Student: The target is a PIN-like domain-containing protein from Verrucomicrobiota, possibly just one domain of it: MPDVTADLPPPVNHVLVDFENVHEINHAVIGNKTVSFTLLLGARQTKLDVSLVEKLLEHAASVQLVRLSSSGKNALDFTLAYYVGRAVAADPTGFFHIVSKDTGYDPLIEHLRSKHIRAHRHDDFTSLTFSGPAKLPAPIPIAATPKPKSPIKPKAPPASLDQRETQVLAHLRKPSATRPKNKDKLASFFVAHLGHKITDGQALDLIENLSQAGHLTIGEKGKVTYHLEPK

The starting design is a 77-residue minibinder: NKYSKYSSYREMSRIIRKAIRKLNAGEMLTEEEVKLIEEVLAEARKRKNPIMIDLAEFILDQWRRMLEYERRQARRQ

Folding the sequences together gives this model.
Amino acid sequence: MPDVTADLPPPVNHVLVDFENVHEINHAVIGNKTVSFTLLLGARQTKLDVSLVEKLLEHAASVQLVRLSSSGKNALDFTLAYYVGRAVAADPTGFFHIVSKDTGYDPLIEHLRSKHIRAHRHDDFTSLTFSGPAKLPAPIPIAATPKPKSPIKPKAPPASLDQRETQVLAHLRKPSATRPKNKDKLASFFVAHLGHKITDGQALDLIENLSQAGHLTIGEKGKVTYHLEPK
Amino acid sequence: NKYSKYSSYREMSRIIRKAIRKLNAGEMLTEEEVKLIEEVLAEARKRKNPIMIDLAEFILDQWRRMLEYERRQARRQ
């Protein structure tokens, strides 16, 4: 690509966003002069926030939009890993930030760190901070966090998600509780039960999380089967 | 006149943002609006602007998906 940013120092923070798993974008990150921003859109992404589009267009020299054409299992994961590898090859001394709730990236992060690449995964933009180039230590081959990670445990969702999961589970476990048999009805029930303080999309995320944790199973046509244990 | 009617990056950006707003609202782009996006795409390719190319292509892809969905719904009447 021709270099259209000749007047600016190269970004040292490479942010790659898994838009399938992280829907809220901190738009200030895109305008940060130390950031190279890559947004990966899954094949099923049908909408983009207009203010996000404005930011992408305003900072065209430091942003990249990657549109997937296929929705196969892990298609975005493999594509994101490819773009991380390209970014590392282009700037091995930089910081690499994968923004995704998918802990499946953690083995990639561990591997990169074993090669002295400063790579991190963030559940969302709330934990993503940039101290600026003057705050970065001299190039040190050691990872930014010298303490070993707990690679066995998947990183927990944000505390507000965990609180909502606990709340809905406690309700569903009551002997008199209504247990909707259909995924859409269950989503509507969660929205109502949580005081309409979550969106329909967030309710569907809750259902997915409960299914992944084994508390329910979604079958064909959205049929819900409950596995509510313990007593 | 030999000048492109989209002589500034700002005007092309405005066209893209307007189209995105309509698609987000579930509105079909008109034939004139689609032609505008195709012209923006051609100009973005000529200027080698990757983000504007990607956004214009996204808009056209979404428009094609909506068009196919509407055609299928009309046949299911």

What is the site like?

Tutor: The target offers a greasy patch of L48, V50, V53, L56, L57, A60, V63 and L65, bordered by R67 and a loop containing T46 and K47. The binder covers it with helices 1 and 3. Every structure and outcome here comes from computation, and none has been measured. Edits are always to the binder, and each variant is compared with the parent, the best design so far.

Student: How does Y9->F + N24->W change binding?

Tutor: It is predicted to erode binding. Without its hydroxyl, binder residue 9 loses a hydrogen bond to the backbone of target L57. W24 lies against target K47, L48 and D49 but gives up asparagine's bond to the L48 backbone. Either loss could be responsible.

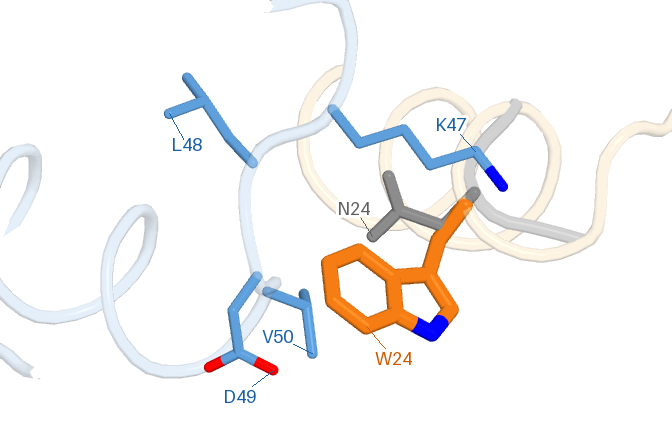
N24->W beside target K47, L48, D49 and V50, with the old side chain gray, the new one orange and the target blue. Each close-up shows one of several predicted models, with close polar atoms joined by dashes; the text counts only contacts that most of the models share.

Student: Will I51->L + D54->E let the binder engage more strongly?

Tutor: Yes, in the prediction, so this becomes the parent. L51 in helix 3 keeps target L56, A60 and V63 while trading L65 for L57. The longer binder E54 adds a salt bridge to target R67. Better fit and better reach are both plausible, and this variant cannot separate them.

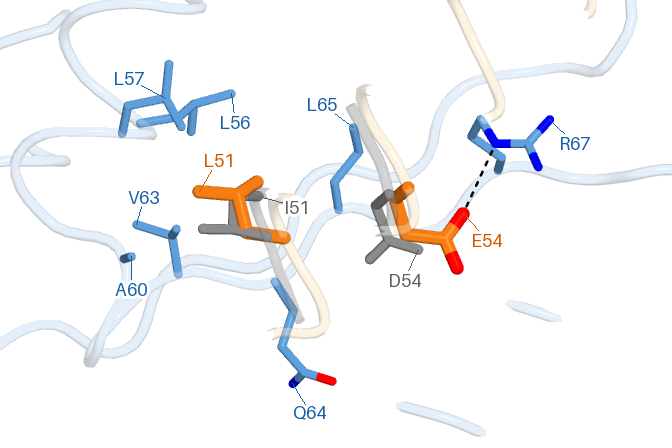
I51->L + D54->E with target L56, L57, A60, V63, L65 and R67.

Student: Should N24->F + E54->Q be considered a downgrade?

Tutor: Yes, a predicted downgrade. F24 rests on the target's loop but cannot hydrogen-bond to the L48 backbone, while Q54 reduces the salt bridge with target R67 to a neutral hydrogen bond. Both aromatics at 24 sacrifice the same bond, which suggests it matters.

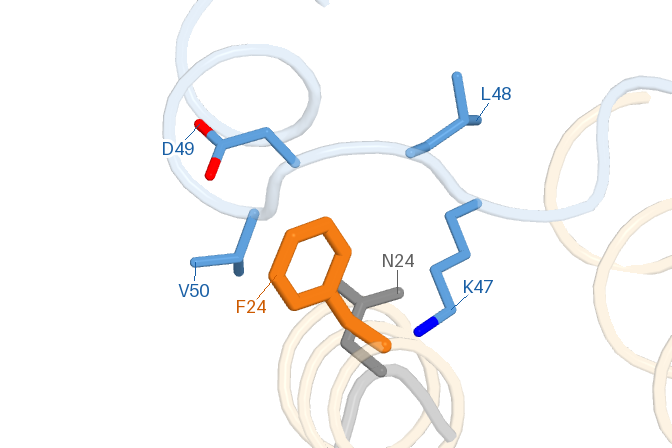
N24->F beside target K47, L48, D49 and V50.

Student: Does E57->K + Q62->H improve binding?

Tutor: No, it is modelled as roughly neutral, and the parent stays. K57 forfeits a salt bridge with target R67, while H62 gains a hydrogen bond to the target's T46 backbone. These may cancel, or both may be minor.

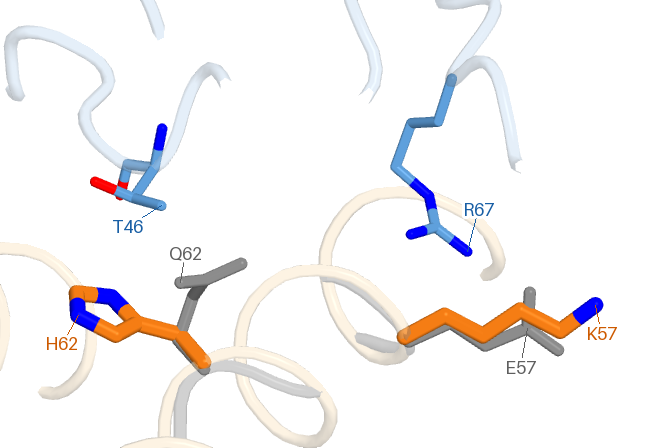
E57->K + Q62->H near target T46 and R67, with the old binder laid onto the new pose.

Student: What does S13->K + I16->L do to binding?

Tutor: It weakens predicted binding. In helix 1, K13 leans on target L57, and L16 loses isoleucine's faint contact with the patch. Binder R17 gains a salt bridge to target E54, but binder Y9 loses its backbone bond, possibly the greater cost.

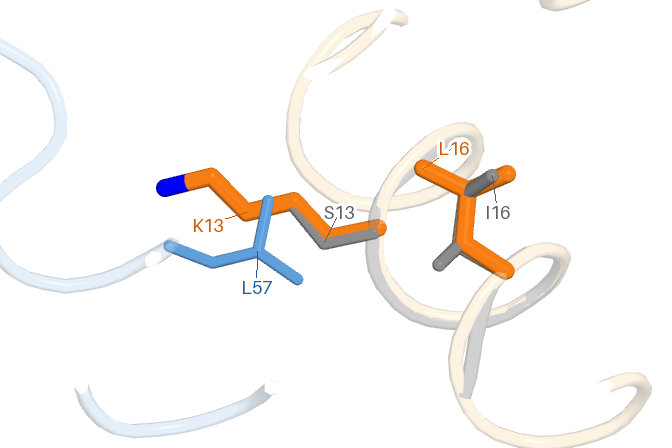
S13->K + I16->L near target L57, with the old binder superimposed on the new pose.

Student: Will R17->V + I20->L + D61->E give a stronger hold?

Tutor: Yes, a stronger computed hold, and all three edits carry forward. Where I20 touched only target V53, L20 reaches L48, V50 and V53. V17 still meets target E54, which now forms a salt bridge with binder R21. E61 loses aspartate's bridge to target R67. The wider hydrophobic contact is an appealing explanation, though no edit is isolated.

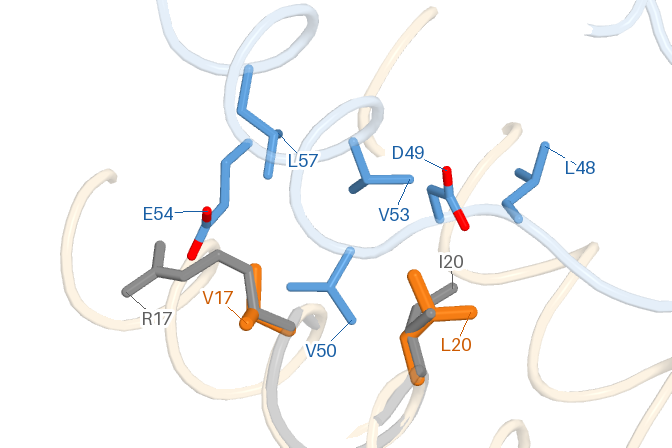
I20->L + R17->V with target L48, V50, V53 and E54, the old binder overlaid on the new pose.

Student: Is K5->N + E54->N a step down from this parent?

Tutor: No, the prediction is a lateral move. Binder position 5 stays off the target. N54 swaps the salt bridge to target R67 for a hydrogen bond to the L65 backbone and still touches both residues, so the charge seems replaceable.

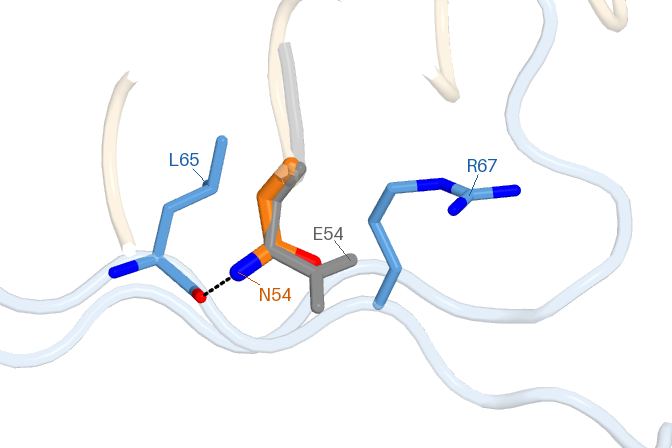
E54->N beside target L65 and R67, with the old binder laid onto the new pose.

Student: Does M28->L + L51->V + M66->D improve binding?

Tutor: No, predicted binding is worse. Binder positions 28 and 66 make no lasting contact. The parent's L51 touches target L56, L57, A60, V63 and L65, whereas the shorter valine misses L57 and L65. Binder Y9 also loses its bond. An underfilled patch is the likeliest reading.

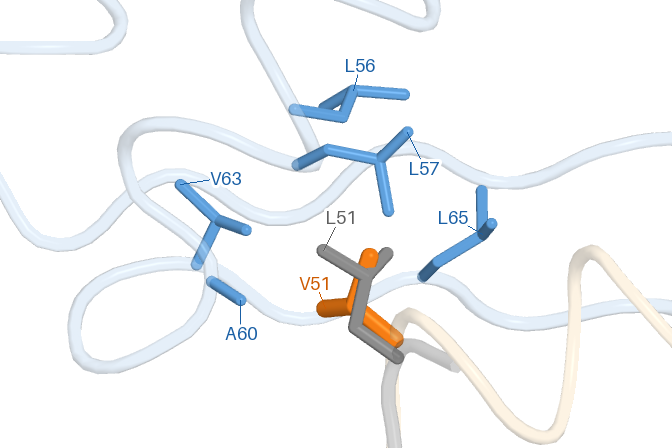
L51->V among target L56, L57, A60, V63 and L65.

Student: How does K5->F + L20->K + L51->I affect binding?

Tutor: It is expected to erode it. F5 stays clear of the target. K20 bonds to the target's T46 backbone but abandons V50 and V53, greasy partners poorly suited to a charged residue. I51 exchanges target L57 for Q64. Either of those two edits could hurt.

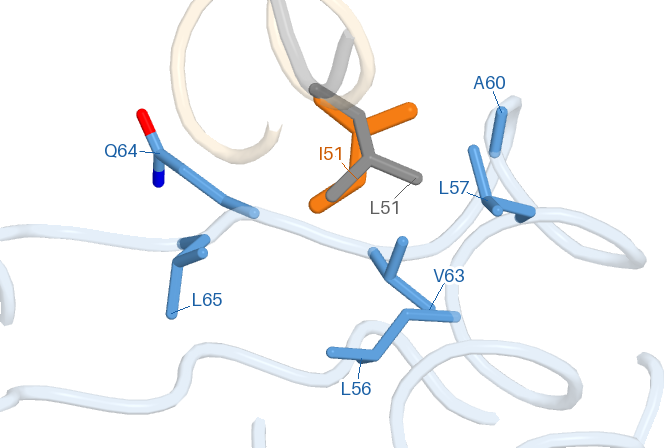
L51->I among target L56, L57, A60, V63, Q64 and L65.

Student: Will Y3->F + M28->L + M52->A tighten the interaction?

Tutor: No, it is modelled as about equally strong. Binder positions 3 and 28 sit in loops off the interface. Alanine at 52 removes methionine's contact with target L57, apparently a dispensable one.

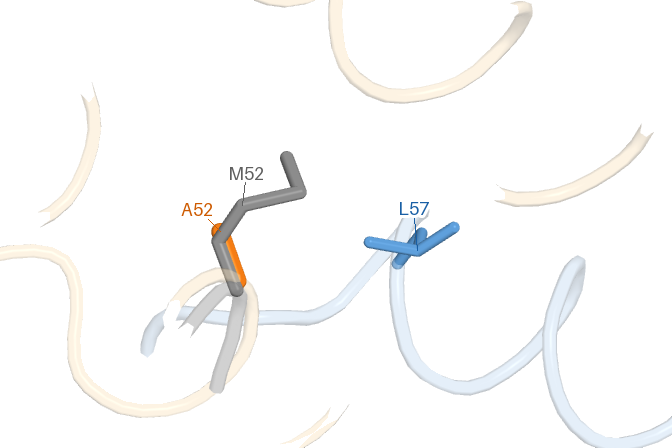
M52->A near target L57.

Student: Should R47->H + E57->L + F58->N count as a downgrade?

Tutor: No, it is essentially level in the prediction. H47 makes no contact, and binder L57 drops the salt bridge to target R67. N58 replaces the ring's packing against target L41, T46, K47 and L48 with a hydrogen bond to the T46 backbone, which binder Q62 also bonds. Those bonds may compensate, but the contacts don't fully explain such tolerance.

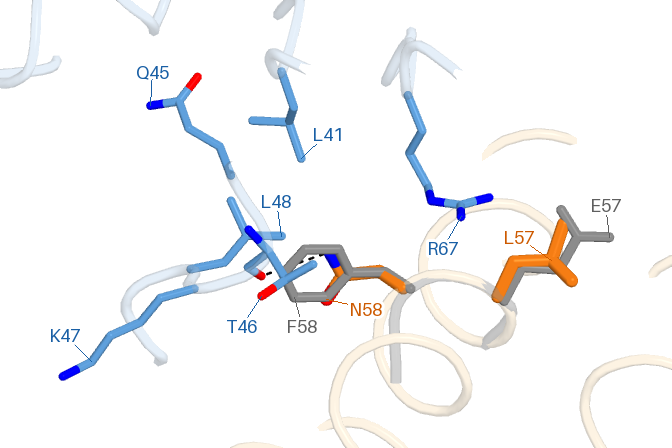
F58->N + E57->L with target L41, T46, K47, L48 and R67.

Student: Does L51->I + M52->A + F58->W improve binding?

Tutor: No, it lowers computed binding. I51 keeps leucine's partners, and W58 loses target L41 while reaching R67 and the Q45 backbone. Elsewhere, binder Y9 loses its hydrogen bond and R21 its salt bridge. Since M52->A was tolerated earlier, I suspect the branched isoleucine or the bulky tryptophan shifts the fit.

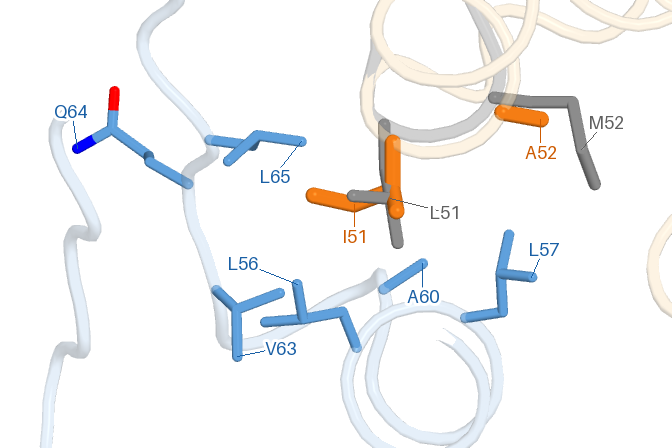
L51->I + M52->A with target L56, L57, A60, V63 and L65.

Student: How does L20->T + L55->Y + R65->K change binding?

Tutor: It causes a large predicted drop. T20 only grazes leucine's three partners. Y55 brings a bigger, partly polar ring into the patch, gaining target L48 but losing L57. Binder K65 loses arginine's bond to the target's A43 backbone. Disturbing the hydrophobic center from both helices may be the main cost.

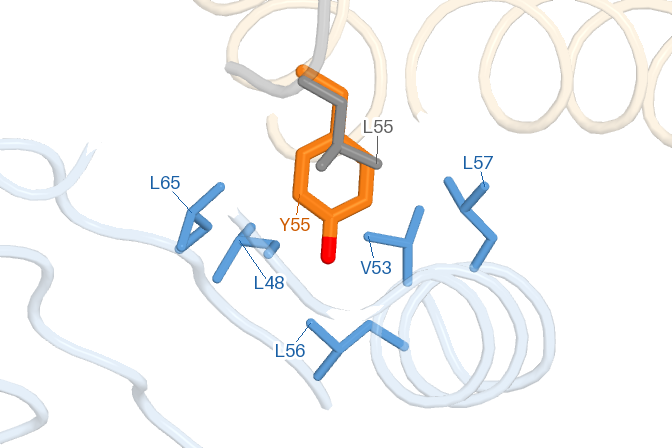
L55->Y among target L48, V53, L56, L57 and L65.

Student: Will L51->I + E54->A + F58->W engage the target more strongly?

Tutor: No, less strongly, by the prediction. A54 keeps target L65 but loses R67. As in the previous variant combining I51 and W58, contact with target L41 and the binder's Y9 bond both disappear, so the alanine need not be the cause.

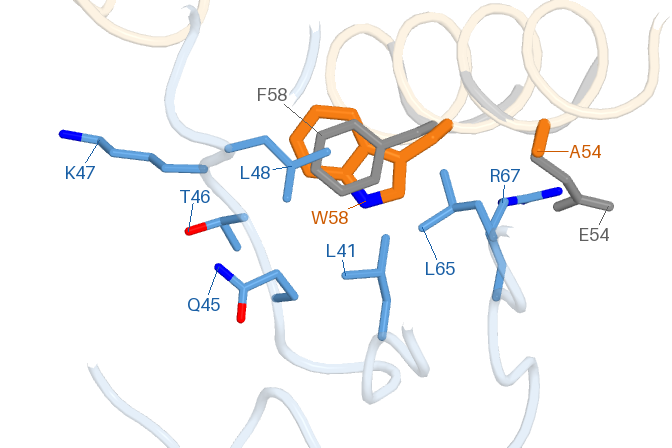
F58->W + E54->A with target L41, T46, K47, L48, L65 and R67.

Student: Is K46->R + Y69->E a downgrade?

Tutor: No, it is computed to be a sideways move. Neither binder position, one in helix 2 and one late in helix 3, holds onto the target before or after.

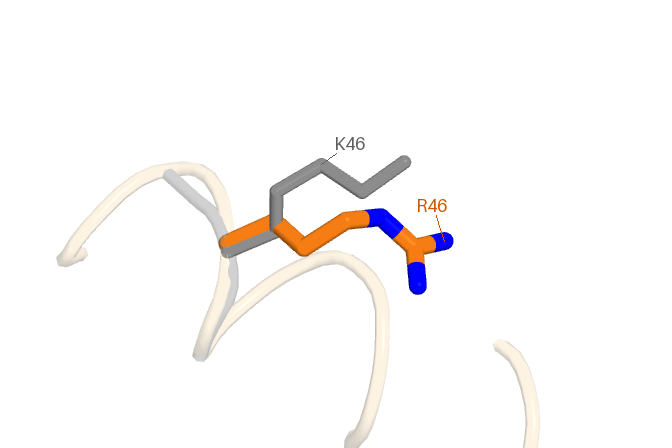
K46->R, with the old binder laid onto the new pose and no target residue close enough to draw.

Student: Does S13->V + N49->S + E54->R improve binding?

Tutor: No, predicted binding is about the same. V13 gains contact with target L57, and S49 stays off the interface. R54 keeps target L65 but loses R67, as like charges might, and binder L20 loses two partners. The contacts leave the neutral result unexplained, but an acid at binder 54 again looks optional.

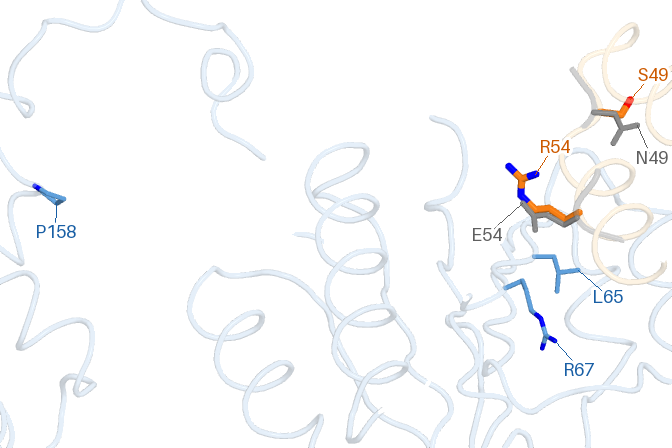
E54->R + N49->S with target L65, R67 and P158.

Student: What does N49->F + M52->A do to binding?

Tutor: It leaves modelled binding as is. The binder's new ring at 49 finds no partner, and removing methionine's contact with target L57 again seems to cost little.

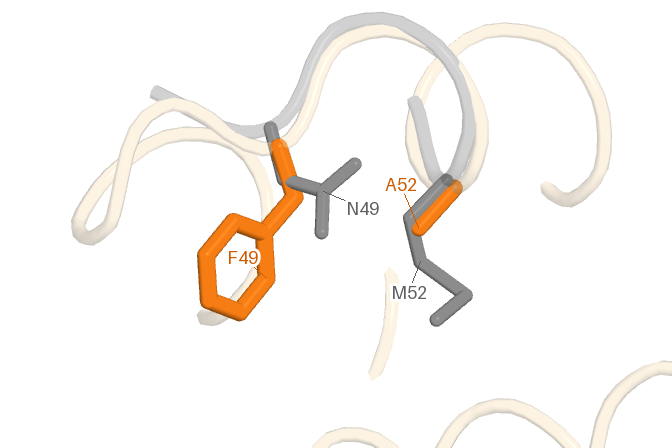
M52->A + N49->F, with the old binder overlaid on the new pose and no target residue near enough to show.

Student: Will L51->Q + Q62->N make the binder engage more strongly?

Tutor: No, far less strongly in the prediction. Q51 bonds to the target's V63 backbone but gives up L56, L57, A60 and L65. N62 keeps target T46 and adds a backbone bond. A polar amide replacing leucine on so greasy a surface is the probable cause.

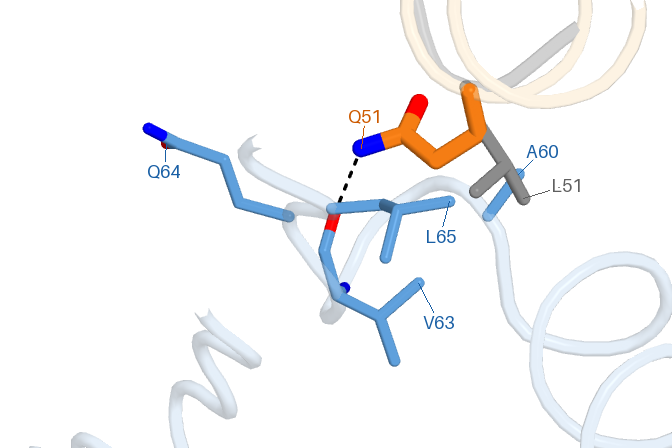
L51->Q near target A60, V63, Q64 and L65, with the old binder laid onto the new pose.

Student: Which design comes out best overall?

Tutor: The one carrying R17->V + I20->L + I51->L + D54->E + D61->E. It has a confidently modelled interface and is predicted to bind better than the start: NKYSKYSSYREMSRIIVKALRKLNAGEMLTEEEVKLIEEVLAEARKRKNPLMIELAEFILEQWRRMLEYERRQARRQ

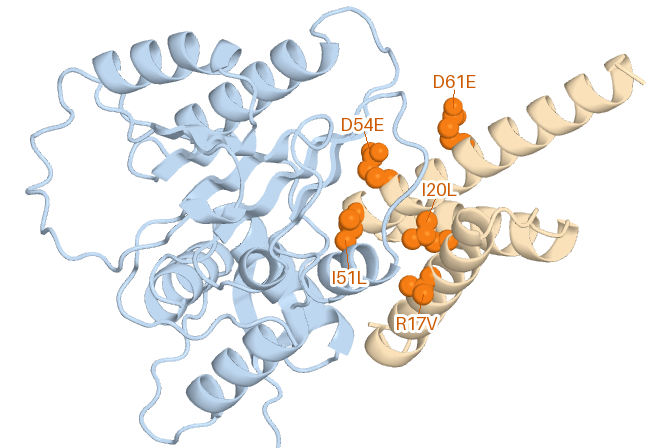
The whole final complex, with the target pale blue, the binder pale orange and side chains that differ from the start as orange spheres.

Student: So what does this target want from a binder?

Tutor: The predictions favor leucines at binder positions 20, 51 and 55, covering the target's hydrophobic patch. Around them, they favor Y9 and N24, whose polar groups bond to the target's backbone at L57 and L48. Every variant that loses the Y9 bond fares worse. Because edits came in groups, these preferences remain inferences.

The rim is more forgiving. Binder E54 and E57 pair with target R67, but either charge can go without a predicted penalty. Binder 52 tolerates alanine, and 58 accepts phenylalanine or, in one combination, asparagine.

The predictions argue against polar or beta-branched residues at binder 20 and 51 and aromatics at 24, and less clearly against tyrosine at 55 and tryptophan at 58. Above all, they discourage trading the leucines' hydrophobic contacts for a single new hydrogen bond.